Biochemist: The target is bacterial 2-amino-4-hydroxy-6-hydroxymethyldihydropteridine pyrophosphokinase.

Target sequence: MEKYQQVFIGLGSNLGDGQANLLAAWQRLGEVAGVSLNRLSSPYKTEPVGLNTEYWFTNAVGEITTSLAPTELLTAMLAIETELGRNRTLTKDRPVDLDLLYYGDLIINSQTLIVPHPQIVNRLFVLAPLAELAPAHLHPVLGRTSFALCNKLRVQTGVERQEWAEQGYRCLSS

Starting minibinder: MTLRERLMRALAVNPEAAAAYRKSKAQHERLARRRGYTPEQIERGMQNIDEDFLGYAQWLARR

All structures and binding changes discussed here are computed predictions, not observations.

Does Y37F weaken or strengthen the binder's grip on the target?

Structural biologist: It greatly strengthens the predicted grip. Y37, in a binder loop, only grazes target P140, and F37 makes no lasting contact. Nearby, binder R35 gains a hydrogen bond to the backbone of target V141, so removing the hydroxyl may help indirectly. This variant becomes the parent sequence.

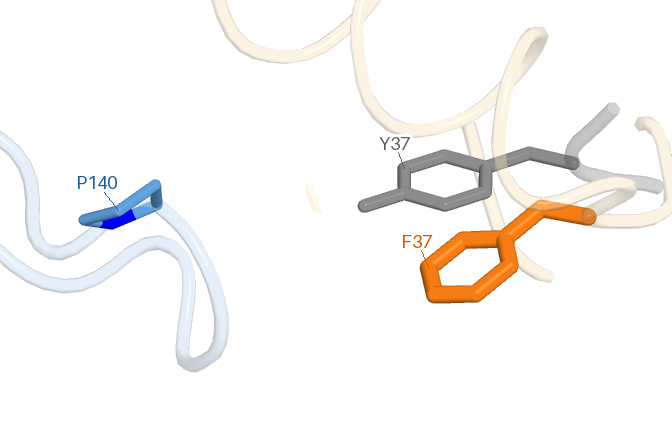
Y37F beside target P140, with the old side chain gray, the new one orange and the target blue. Throughout, dashed lines are the polar contacts of just the one model drawn; the text follows the consensus of the predictions, so the two can differ.

Biochemist: If A20Y were the only difference from the parent sequence, would binding remain the same?

Structural biologist: No, predicted binding would fall sharply. A20, on the binder's second helix, lightly touches target A136. With tyrosine there, the binder cannot be placed reliably, so no new contacts explain the loss. A20 stays.

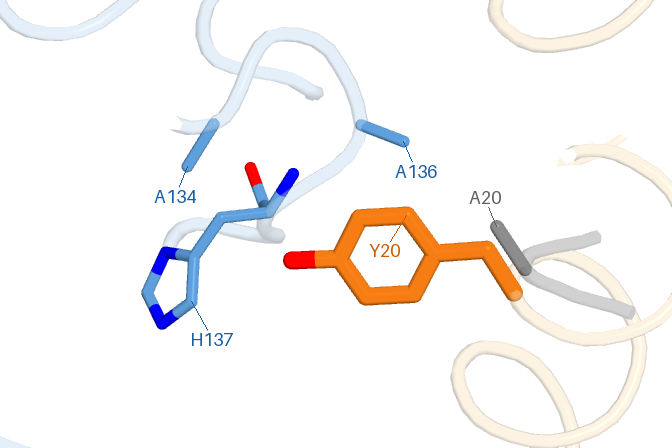
A20Y with target A134, A136 and H137.

Biochemist: Explain whether the variant with R34T and R63Q gains or loses affinity.

Structural biologist: It loses predicted affinity and is set aside. Neither binder position, 34 in the second helix or 63 at the terminus, holds the target steadily in the parent sequence or the variant. Elsewhere, binder Q27 and L31 lose their packing against target L138 and D105 respectively, and binder R35 shifts its hydrogen bond from the target backbone at V141 to I107. The effect looks indirect, and neither mutation can be singled out.

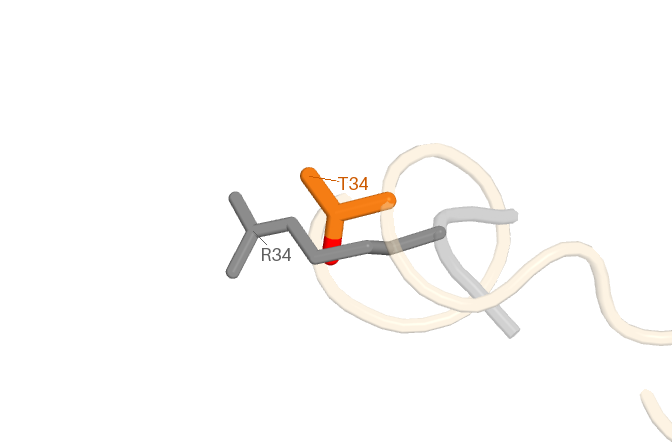
R34T, with no target residue near enough to draw.

Biochemist: Do K25V and R34T together weaken or strengthen the grip?

Structural biologist: They strengthen it in the prediction. Neither second-helix position has a stable target contact before or after. However, binder Q27 gains hydrogen bonds to target D105 and the L138 backbone, and binder D52 gains one to target T145. These may outweigh the lost bond between binder R35 and target V141. The credit belongs to the pair, and both enter the parent sequence.

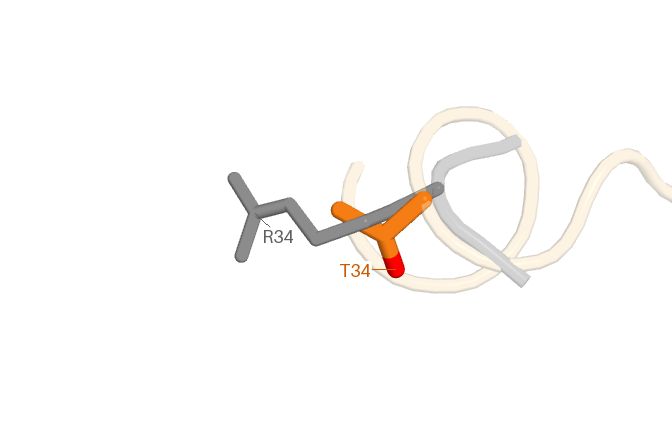
R34T, with the old binder laid onto the new pose and no target residue near enough to draw.

Biochemist: If Q27M were the only change, would binding remain the same?

Structural biologist: No, it is predicted to drop steeply. Methionine lies against target D105, L138 and P140, but cannot reproduce glutamine's hydrogen bonds to D105 and the L138 backbone. Despite some new contacts elsewhere, binder S24 also loses its hydrogen bond to target A136, and binder D52 loses one to target T145. This site appears to need polar pairing, so Q27 stays.

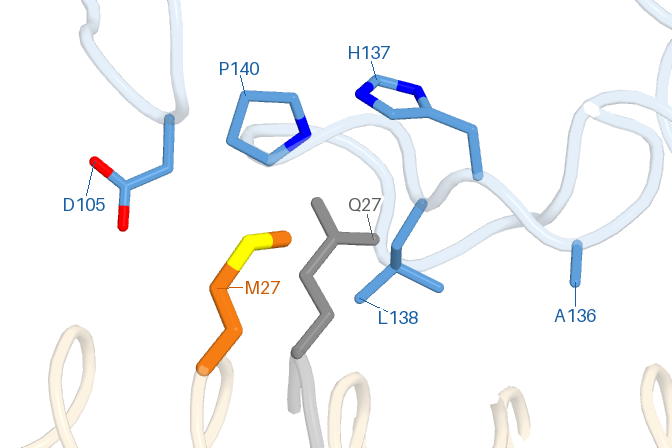
Q27M with target D105, A136, H137, L138 and P140.

Biochemist: Does the variant with H28Y and N48E gain or lose affinity?

Structural biologist: It loses a great deal of predicted affinity. On the binder's second helix, Y28 rests against target L138, which histidine only brushed. On the third, E48 lies against target R144, as asparagine did. Glutamate beside arginine sounds favorable, but no salt bridge appears between them. The contacts don't explain the loss, and neither mutation is kept.

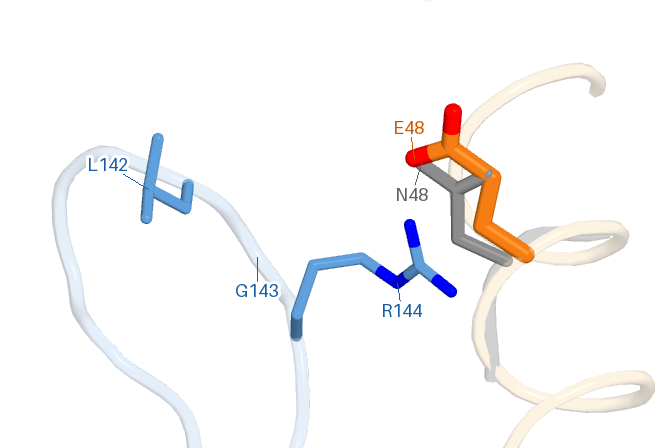
N48E with target L142, G143 and R144.

Biochemist: Do F53S and Y56T loosen or tighten the grip?

Structural biologist: Neither; the modelled grip is essentially unchanged. On the binder's third helix, S53 gives up phenylalanine's packing against target A136 and T145, while T56 keeps tyrosine's contacts with target P135 and F147. The rings seem dispensable in this combination, but the parent sequence retains them.

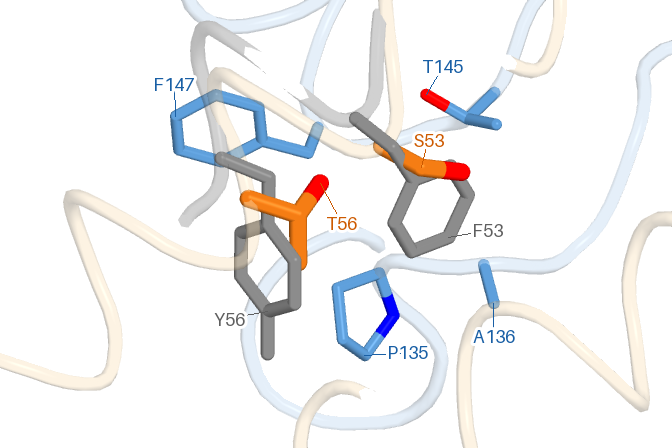
F53S and Y56T with target P135, A136, T145 and F147.

Biochemist: With N48F as the only difference, would binding stay the same?

Structural biologist: No, predicted binding would increase. Both side chains sit against target R144, but a flat aromatic ring may suit arginine better, offering a broad surface and possibly a cation–π interaction. F48 joins the parent sequence.

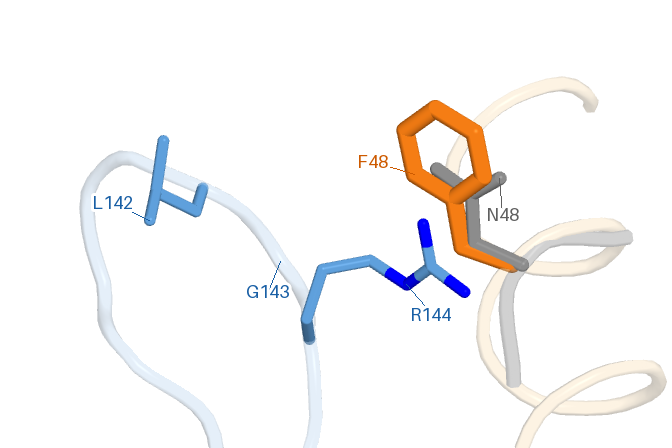
N48F with target L142, G143 and R144.

Biochemist: Explain whether the R30I variant gains or loses affinity.

Structural biologist: Its computed affinity is far lower. R30, on the binder's second helix, forms a salt bridge with target D105, whereas the shorter, uncharged isoleucine hardly reaches it. Losing that charge pair is the likely cost, and R30 stays.

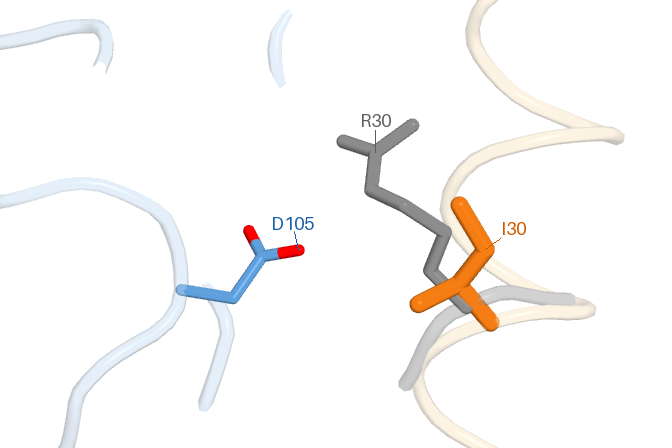
R30I beside target D105.

Biochemist: Does L31R weaken or strengthen the grip?

Structural biologist: Neither, according to the prediction. At this second-helix position, arginine preserves leucine's packing against target D105 and P140 and adds a hydrogen bond to the P140 backbone. The cost of ordering a flexible, charged side chain may offset that bond. The parent sequence keeps L31.

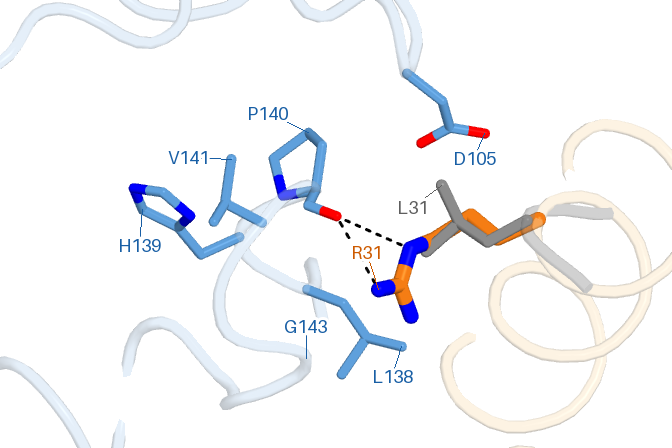
L31R with target residues including D105, L138 and P140.

Biochemist: If L31E and E51D were the only differences, would binding remain the same?

Structural biologist: No, it is expected to decrease greatly. In the parent sequence, L31 meets target D105 and P140, and third-helix E51 forms a salt bridge with target R144. The variant has no trustworthy bound arrangement and is dropped. Repulsion between binder E31 and target D105 is plausible, but cannot be separated from the shortening at position 51.

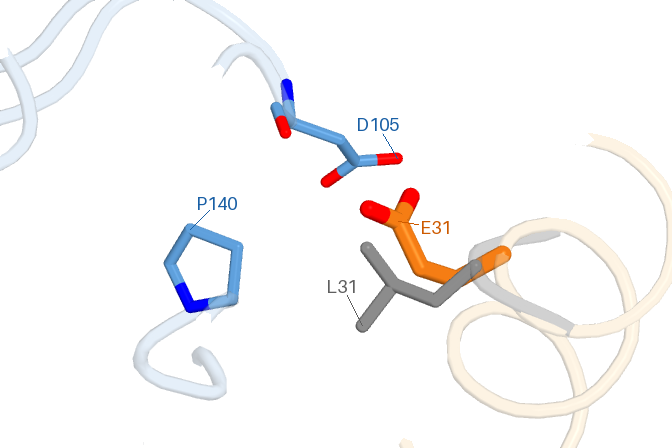
L31E with target D105 and P140, the variant laid onto the earlier design's pose.

Biochemist: Does the F48Q variant gain or lose affinity?

Structural biologist: It suffers a large predicted loss. Glutamine still lies against target R144, but binder E51 loses its salt bridge to that arginine. As with asparagine, an amide seems a poorer partner for R144 than a ring. F48 stays.

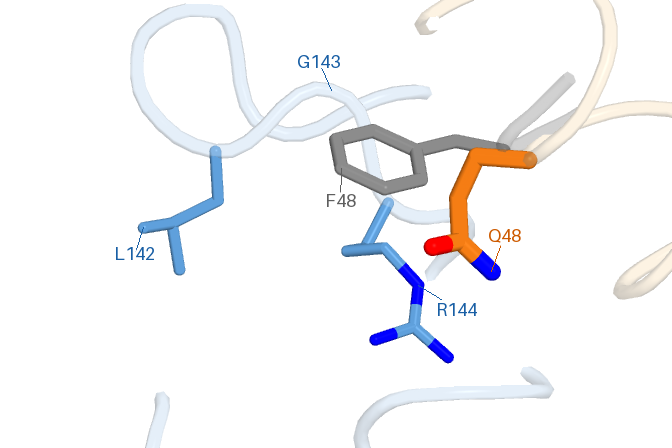
F48Q with target L142, G143 and R144.

Biochemist: Do L31R and F48Y together weaken or strengthen the grip?

Structural biologist: Neither; the predicted grip is about the same. Binder R31 again keeps leucine's contacts and bonds to the target's P140 backbone, while binder Y48 takes phenylalanine's place against target R144. Since L31R alone is neutral, tyrosine appears to be a fair substitute. Neither mutation is carried forward.

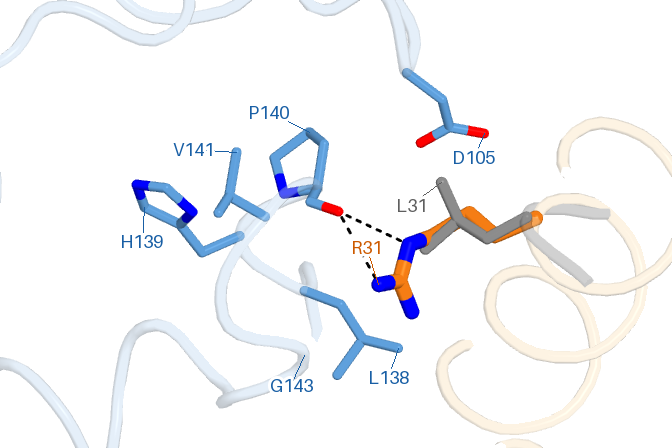
L31R in the paired variant, with target residues including D105 and P140.

Biochemist: If E51G were the only difference, would binding remain the same?

Structural biologist: Yes, modelled binding would stay about level. Glycine gives up the salt bridge to target R144 and makes no stable contact instead. That bridge apparently adds little, which suggests that F48Q suffers mainly from losing the ring. The parent sequence is unchanged.

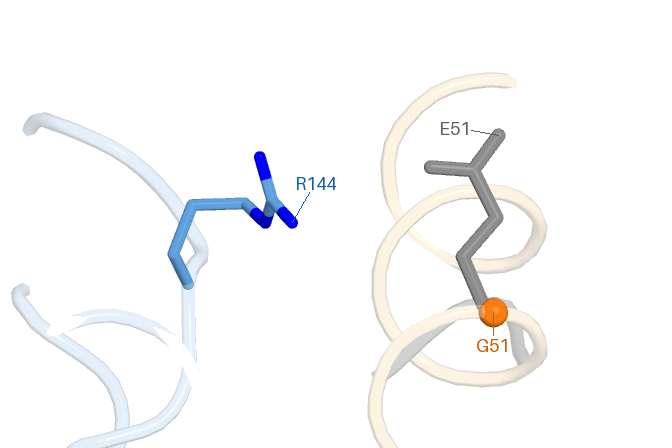
E51G beside target R144.

Biochemist: Explain whether the S24F variant gains or loses affinity.

Structural biologist: It is predicted to lose heavily. S24, on the binder's second helix, hydrogen-bonds to the backbone of target A136 and nestles against target L138. Phenylalanine lacks the hydroxyl and may be too bulky, though no reliable complex emerges to confirm this. S24 stays.

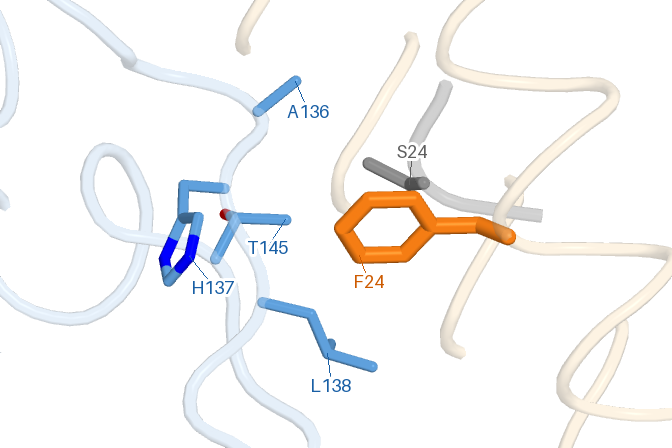
S24F with target A136, H137, L138 and T145.

Biochemist: Does A20W weaken or strengthen the grip?

Structural biologist: Neither; the computed grip hardly changes. Tryptophan spreads over target A134, P135 and A136, where alanine only skims A136, yet the added contact brings no clear benefit. Size alone therefore seems not to explain the A20Y result. A20 is retained.

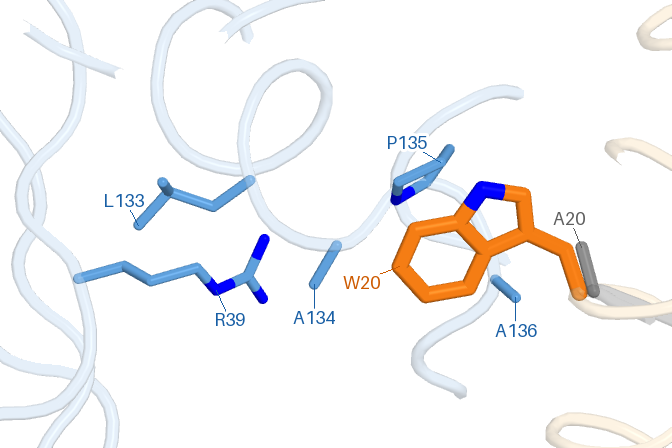
A20W with target R39, L133, A134, P135 and A136.

Biochemist: Which design ranks best overall?

Structural biologist: The one carrying K25V, R34T, Y37F and N48F. It is predicted to bind far better than the start, with a confidently modelled interface.

Its sequence: MTLRERLMRALAVNPEAAAAYRKSVAQHERLARTRGFTPEQIERGMQFIDEDFLGYAQWLARR

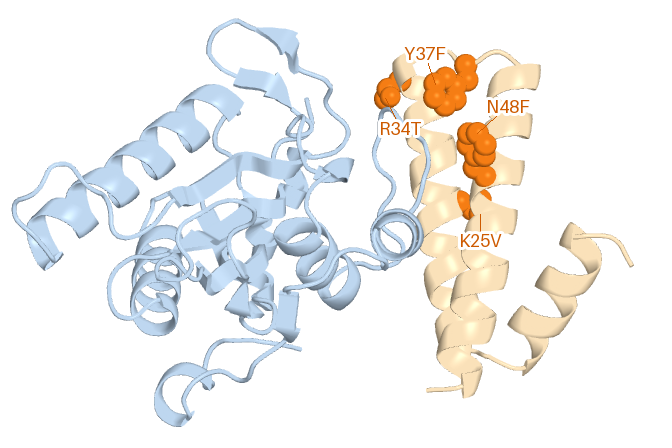
The final complex, with the target pale blue, the binder pale orange and the side chains changed by K25V, R34T, Y37F and N48F as orange spheres.

Biochemist: What does this target want from a binder?

Structural biologist: The predictions favor two helices set against a site made mostly of target loops. The binder's second helix supplies precise polar contacts: a small hydrogen-bonding residue at 24 for the target's A136 backbone, glutamine at 27 for target D105 and the L138 backbone, and arginine at 30 for D105. Binder position 31 accepts leucine or arginine against target P140.

On the third helix, they favor phenylalanine or tyrosine at 48 against target R144. Binder D52 engages target R144 and T145, though no variant tests it, while the charge at binder 51 and the rings at 53 and 56 seem less important. Away from direct contact, they favor binder F37 and the pair V25 and T34.

They argue against phenylalanine at 24, hydrophobic replacements at 27 or 30, an amide at 48, tyrosine at 20, and the combinations H28Y with N48E, L31E with E51D, and R34T with R63Q.